The target is an AraC family ligand binding domain-containing protein from Gammaproteobacteria.

Target sequence: MDKEKADYITSNAFNGIEYVNADFTKQTFSKHVHEGYTIGVIEQGAQRFFRSGANHIAGQDSIILVNADDVHTGESATTEGWRYKAIYPTPDHFEKISQDLLGSASLTPYFRDSVINDKKISSQLRLIFDQIENGASTLLIETLIYSTLLSLSSTYGKSVSLPKDSQTNRSKLSLAKAYLDEYPEHDVSLDVVVH

Starting minibinder: SEELEEEIEELEEKIEEAREAEYEARQELAALLRKNNGNVEGNEEIHAAIRKLRAILAEWLAILVAKAAVEEELEEEEQ

A model of the two together, with the target as the first chain:
């Protein structure tokens, strides 16, 4: 008897981030989109999915990446099905992380690769999944998620956009402040440069 | 321009340094979590590890934002 289930948890991290622990055998998902990203790990079996004009197969221990609002599908790549765990961060969650840590600028990543094999990142993701399932503190879960999102963005991602009013000027100001704080000859110079 | 490309290279070096620091801090946190069976309440050593990791993440994000801005400026020059 085939038994399919999906356990959904909304963690309080970031005022609500969705997590799923799913075991599917015959379930298929036609073309659809999600408001948030899909960042998941295949725990058993293999999943076939269509994204960006191509079919992809994610085997055990693989990481699945689907961008927010990206059209994709899902189905088993084997007769045995697949089991996976995933989080669904939204672009608003990325913005909140930036606000919490820097108070301003944010990055909204774009992942070109749909399947990656990276043991360091899959280990990071599995730690997050465990902490969500164990009901760990919001501070810990948020920190681990942000760590993993930065690792993914830095290695596999590309920024899709920056807020128009915070781009070049804020970045140059942040760098100038860091240098001037380290070598403070005349603080008046910083105000003149940025104005 | 050559100045913007050099700035990008310098920022990429800082990113690698931040990535290495993050890896080490996260491994320390993971080890503490295993040792304490995931219990963080009232554990000052775990909280200190979280604060250390968050400081590294803030620096890393600032560098990524700076690099993205310089890359956008370079792309505009090449058009």
């Amino acid at each position: 008897m085939d038994k399919e289930k999906a356990d959904y948890i909304t963690s309080n991290a970031f005022n609500g981030i969705e997590y799923v622990n799913a075991d599917f055998t015959k379930q298929t998902f036609s073309k659809h989109v999600h408001e948030g990203y899909t960042i998941g790990v295949i725990e058993q079996g293999a999943q076939r999915f269509f994204r960006s004009g191509a079919n992809h197969i994610a085997g055990q221990d693989s990481i699945i990446l689907v961008n927010a609002d990206d059209v994709h599908t899902g189905e088993s790549a084997t007769t045995e099905g697949w089991r996976y765990k995933a989080i669904y961060p939204t672009p608003d969650h990325f913005e909140k992380i930036s606000q919490d840590l820097l108070g301003s600028a944010s990055l909204t990543p774009y992942f070109r690769d749909s399947v990656i094999n990276d043991k360091k990142i899959s280990s990071q993701l599995r730690l997050i999944f465990d902490q969500i399932e164990n009901g760990a503190s919001t501070l810990l879960i948020e920190t681990l998620i942000y760590s993993t999102l930065l690792s993914l963005s830095s290695t596999y991602g590309k920024s899709v956009s920056l807020p128009k009013d915070s781009q070049t000027n804020r970045s140059k100001l942040s760098l100038a402040k860091a240098y001037l704080d380290e070598y403070p000859e005349h603080d008046v110079s910083l105000d003149v440069v940025v104005h | 321009s050559e100045e913007l490309e050099e700035e990008i290279e310098e920022l990429e070096e800082k990113i690698e340094e931040a990535r290495e620091a993050e890896y080490e801090a996260r491994q320390e946190l993971a080890a503490l979590l295993r040792k304490n069976n995931g219990n963080v309440e009232g554990n000052e050593e775990i909280h200190a590890a979280i604060r250390k990791l968050r400081a590294i993440l803030a620096e890393w994000l600032a560098i990524l934002v700076a690099k993205a801005a310089v890359e956008e400026e370079l792309e505009e020059e090449e058009q």

Every structure and binding outcome described here is a computational prediction, not a measurement.

The first mutant is A30T+A58K. Predicted call: it enhances binding over the starting design. On the binder's first helix, T30 grazes target L127, where alanine had no steady contact. On the second helix, K58 rests against target L101 as alanine did, while binder A62 loosens its contact with target L102. Both larger side chains may cover more nonpolar surface, but neither can be credited alone. This mutant becomes the template, the best design so far, on which further substitutions are made.

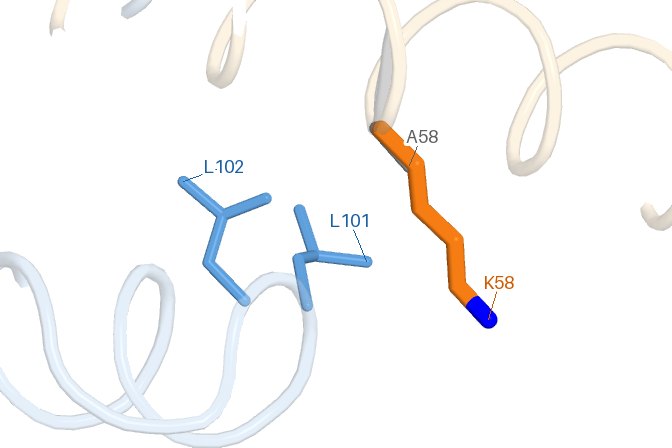
A58K beside target L101 and L102, with the old side chain in gray, the new one in orange and target residues in blue. Throughout, dashed lines are the polar contacts of just the one model drawn; some don't hold up in repeat predictions, and the text doesn't count them.

For L53D+E71D, the predicted outcome is a loss of affinity. D53, on the second helix, still lies against target T143, and position 71 has no steady contact in either form. Binder R26 gains a hydrogen bond to target S147. The likely cost is replacing an interface leucine with a carboxylate that is hard to strip of water. The template stays.

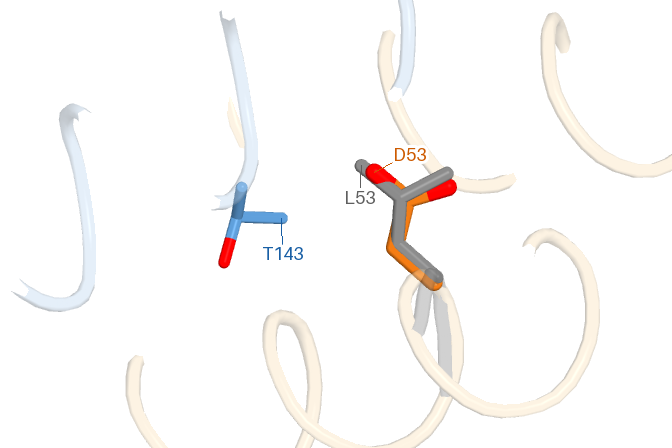
L53D beside target T143.

The R19W+K58V mutant, modelled with the target, is seemingly a weaker binder. On the first helix, R19 gives up a hydrogen bond to target T155, and tryptophan only brushes that residue and target K120. V58 keeps the contact with target L101. The lost bond may matter, as may valine's poor fit to a helix. Neither substitution is kept.

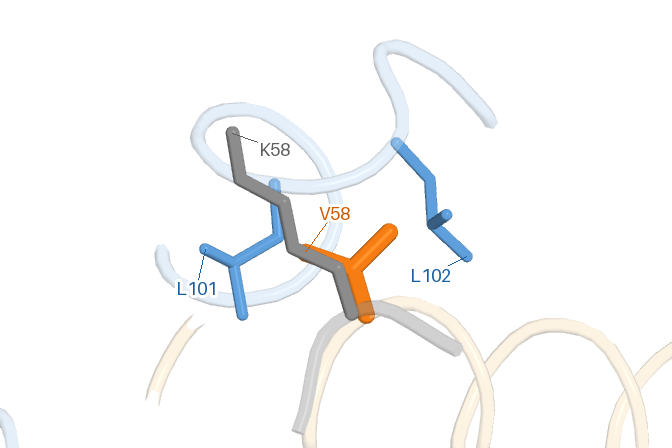
K58V near target L101 and L102.

Next is E22L+I50W. Predicted call: it reduces binding sharply. The mutant cannot be placed reliably, so its contacts are unknown. In the template, E22 on the first helix hydrogen-bonds to target S147, and I50 on the second nestles against target L139, L140 and T143. Leucine cannot make that bond, and tryptophan may be too bulky for the isoleucine's site. The template stands.

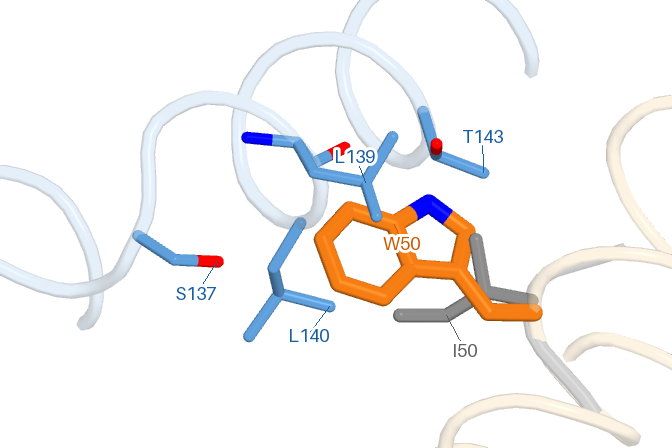
I50W laid onto the template's pose, with target S137, L139, L140 and T143.

For E22K+A62G, the predicted outcome is a large loss of affinity, again without a dependable binding geometry. Lysine reverses the charge of the glutamate that bonds to target S147. Glycine removes a light touch on target L102 and may loosen the second helix. Both mutants lacking E22 fare badly, which suggests that it matters, though each carries another substitution. Both changes are dropped.

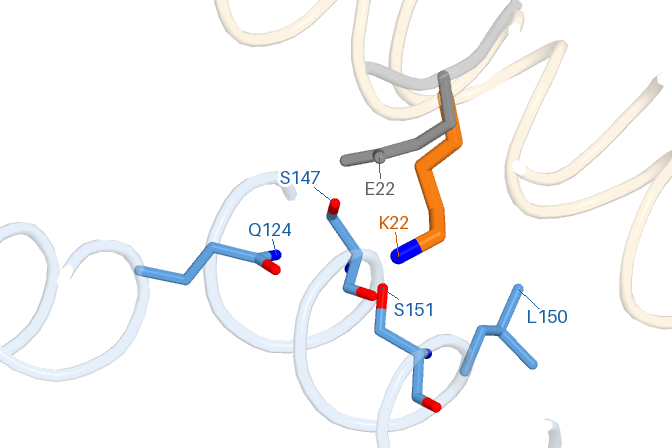
E22K laid onto the template's pose, with target Q124, S147, L150 and S151.

Modelled in complex, R19Q+L61R appears a much weaker binder. Q19 trades a hydrogen bond to target T155 for one to S154. L61, on the second helix, had sat among target S98, L101, L102 and L150. Arginine instead hydrogen-bonds to target S98 and the A105 backbone and leans on L102 and L107, and the binder shifts. The new bonds probably cannot repay putting a charge in a leucine-rich site. The template is retained.

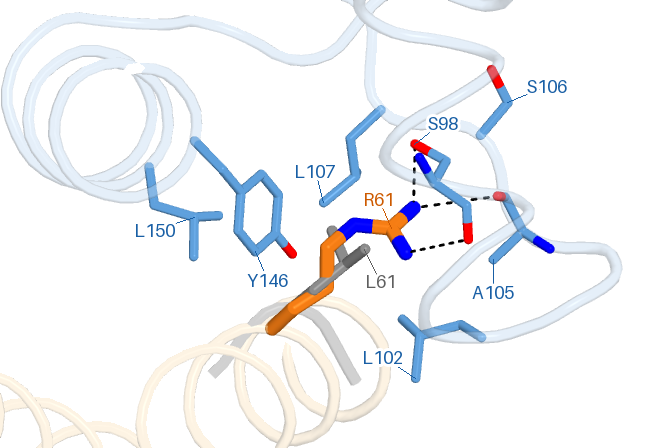
L61R among target S98, L102, A105, L107 and L150.

The next mutant is R54M+L61N. Predicted call: it greatly reduces binding. No trustworthy placement emerges. In the template, R54 on the second helix lies along target L139 and T143 and hydrogen-bonds to the latter, a bond methionine is ill suited to replace. Asparagine brings a polar amide to the greasy site of L61, so a dislike of polarity there could explain both this result and the last. Neither change carries forward.

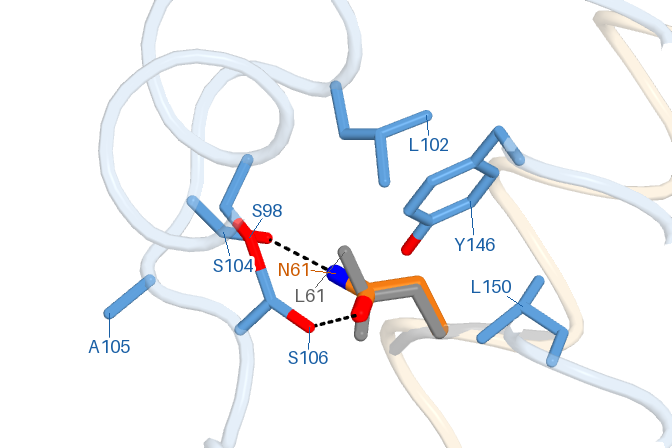
L61N with target S98, L102, Y146 and L150.

For T30A+L64S, the predicted outcome is a loss of affinity. Restored A30 still skims target L127. On the second helix, S64 loses the light contacts that leucine made with target L150 and S154. Even this loose nonpolar cover may be useful, although the reversion at 30 could share the blame. The template keeps T30 and L64.

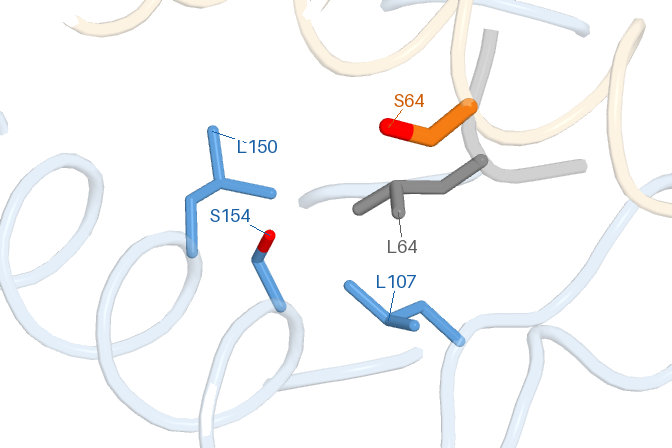
L64S near target L107, L150 and S154.

The L57G+L61A mutant is modelled as a far weaker binder. L57, in the middle of the second helix, had pressed against target Y146, S147 and L150; glycine has only glancing contact with L101, Y146 and L150. A61 keeps target L101 and L102 but loses S98 and L150. Binder E22 gains a hydrogen bond to target Q124. Trimming both leucines probably hollows out the interface, and glycine may also weaken the helix. The template is unchanged.

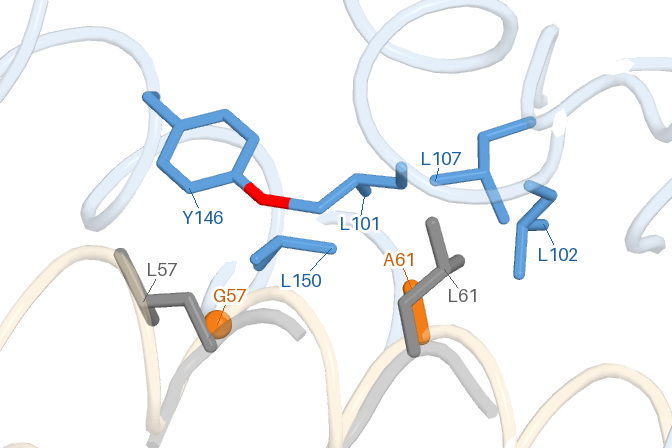
L57G+L61A with the template laid onto the new pose, showing target L101, L102, L107, Y146 and L150.

Next comes L57Y+K58L. Predicted call: it reduces binding severely. The binding geometry is too uncertain to give contacts. Tyrosine may crowd the space leucine fills against target Y146, S147 and L150, while L58 removes the charge beside target L101. Together with the glycine mutant, this hints that position 57 needs a side chain of about leucine's size. Neither substitution is adopted.

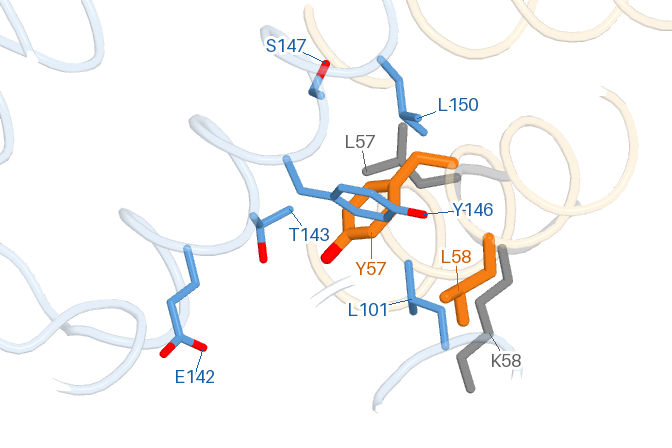
L57Y+K58L laid onto the template's pose, with target L101, T143, Y146, S147 and L150.

For R34I+A48G, the predicted outcome is essentially no change in affinity. Position 34 on the first helix and position 48 on the second have no steady target contact before or after, which probably explains the tolerance. The template stays.

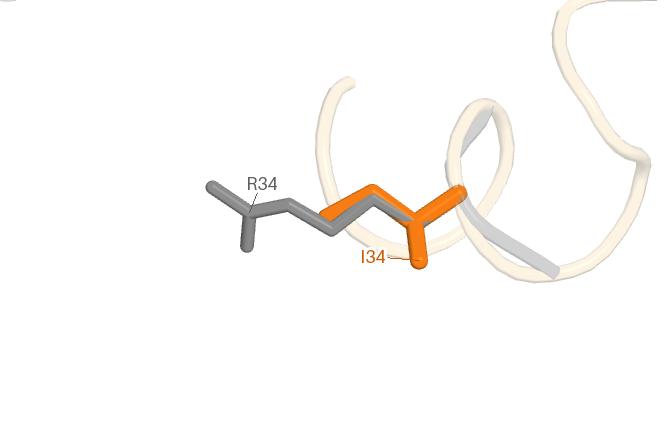
R34I with the template laid onto the new pose and no target residue close enough to draw.

In the modelled complex, W60L+L64I looks a weaker binder. W60, on the second helix, spans target L150, S151 and S154, whereas leucine reaches only L150. I64 settles against target S154, the binder shifts, and its R26 gains a hydrogen bond to target S147. Losing the broad indole face is the likeliest cost, though the two substitutions are not separated. Both are discarded.

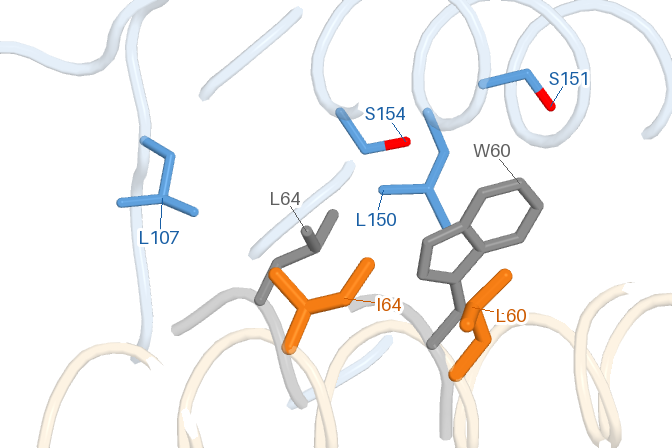
W60L+L64I with target L107, L150, S151 and S154.

The next mutant is R26E+L29F, both on the first helix. Predicted call: it strongly reduces binding. E26 keeps arginine's packing and hydrogen bonding with target Q124 and adds a bond to S147. F29 keeps target L140 and adds L144. The binder shifts, its I50 leaving target L140 and its A62 closing on target L102. The local gains do not explain the result; the ring at 29 may displace the binder, or E26 may repel the binder's own E22. The template holds.

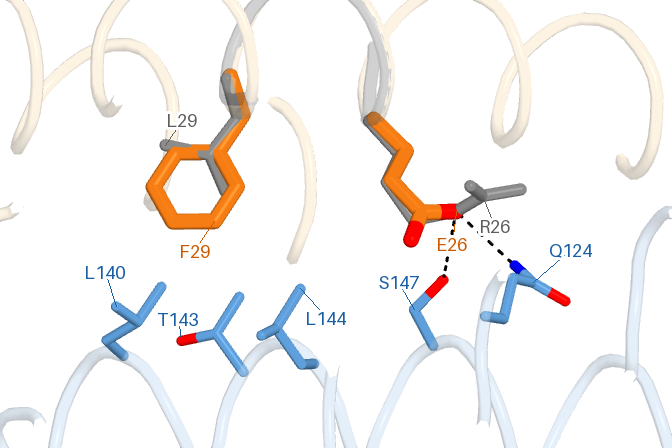
R26E+L29F with the template laid onto the new pose, showing target Q124, L140, T143, L144 and S147.

For N36Y+I63L, the predicted outcome is about the same affinity. Neither position 36, late in the first helix, nor position 63, in the second, steadily contacts the target in either form. Elsewhere, binder L33 picks up target L127 and binder R19 loses its bond to target T155, so that bond seems dispensable. The template remains.

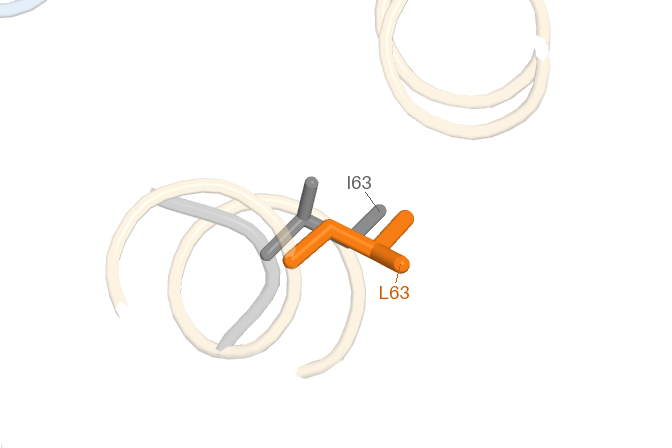
I63L, with no target residue close enough to draw.

The R26F+V65I mutant, modelled with the target, is seemingly a much stronger binder. F26 gives up arginine's hydrogen bond to target Q124 but lies against Q124, L127, L144 and S147. I65, on the second helix, contacts target A105 as valine did. Binder E22 gains a salt bridge to target K120 and a hydrogen bond to Q124, although binder R19 now sits near the like charge of K120. The site at 26 plausibly suits an aromatic ring better than either charged residue, since the ring covers target leucines, but a contribution from I65 cannot be excluded. This mutant becomes the template.

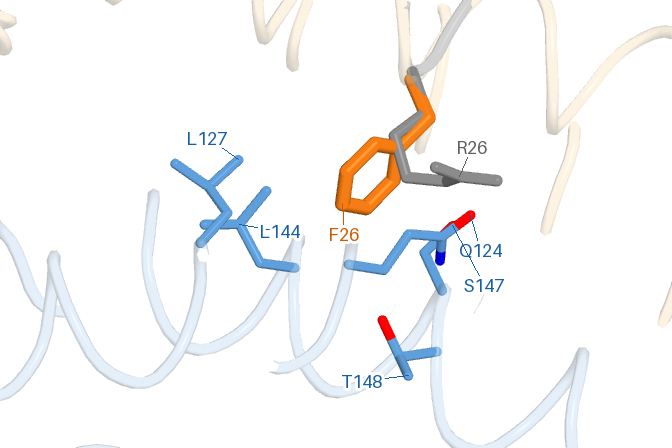
R26F with the preceding template laid onto the new pose, showing target Q124, L127, L144, S147 and T148.

Next is L33H+K58R. Predicted call: it does little to binding. H33, on the first helix, keeps leucine's contact with target L140. R58 lies against target L101, L102 and Y179 and hydrogen-bonds to Y179 and the L101 backbone. Binder V40 gains target S137 and binder L57 gains target L101, while binder I50 loses target L140. The added contacts bring no net benefit, perhaps because a polar histidine beside a leucine offsets them. The template is kept.

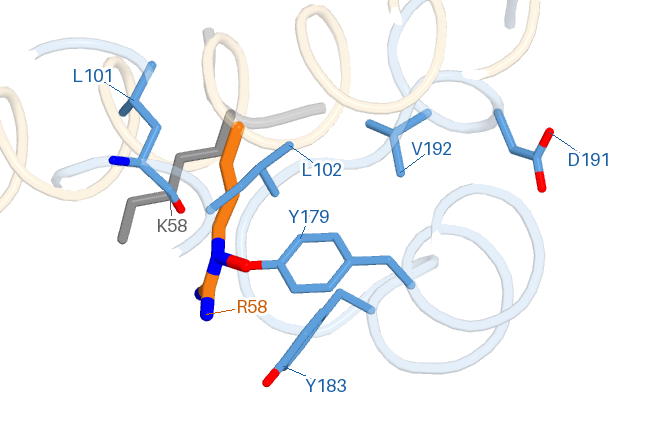
K58R with target L101, L102 and Y179.

The best design overall is R26F+A30T+A58K+V65I, predicted to bind far better than the start, with a confidently modelled interface.

Final sequence: SEELEEEIEELEEKIEEAREAEYEAFQELTALLRKNNGNVEGNEEIHAAIRKLRAILKEWLAILIAKAAVEEELEEEEQ

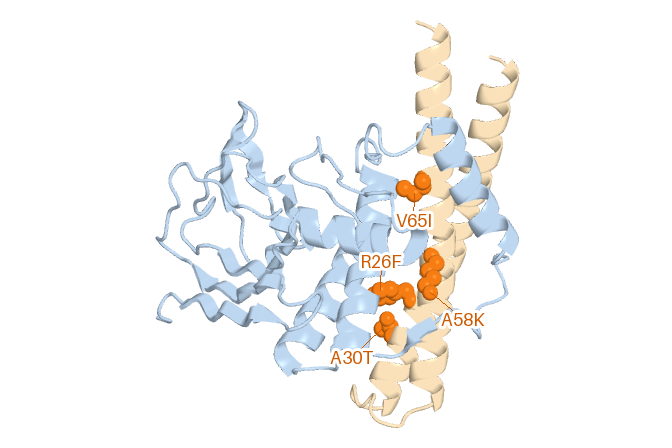
The final complex, with the target in pale blue, the binder in pale orange and side chains that differ from the start as orange spheres.

The predictions favor a binder that covers this target's helical, leucine-rich surface with well-fitted nonpolar side chains, though every inference rests on paired substitutions. On the second helix, that means leucines at 57 and 61 around target L101, Y146 and L150, tryptophan at 60 across target L150, S151 and S154, and aliphatic residues at 50, 53, 64 and 65. On the first, it means an aromatic ring at 26 against target L127 and L144, and leucine at 29 against target L140. The favored polar residues are E22, facing target K120, Q124 and S147, and R54, bonded to target T143, with a long basic side chain at 58 beside target L101. Binder positions 34, 36, 48 and 63 appear tolerant. The predictions argue against charge or polarity at 53 and 61, shrinking 57, 60, 61 or 64, forcing large rings into 29, 50 or 57, and treating extra hydrogen bonds as an improvement in themselves.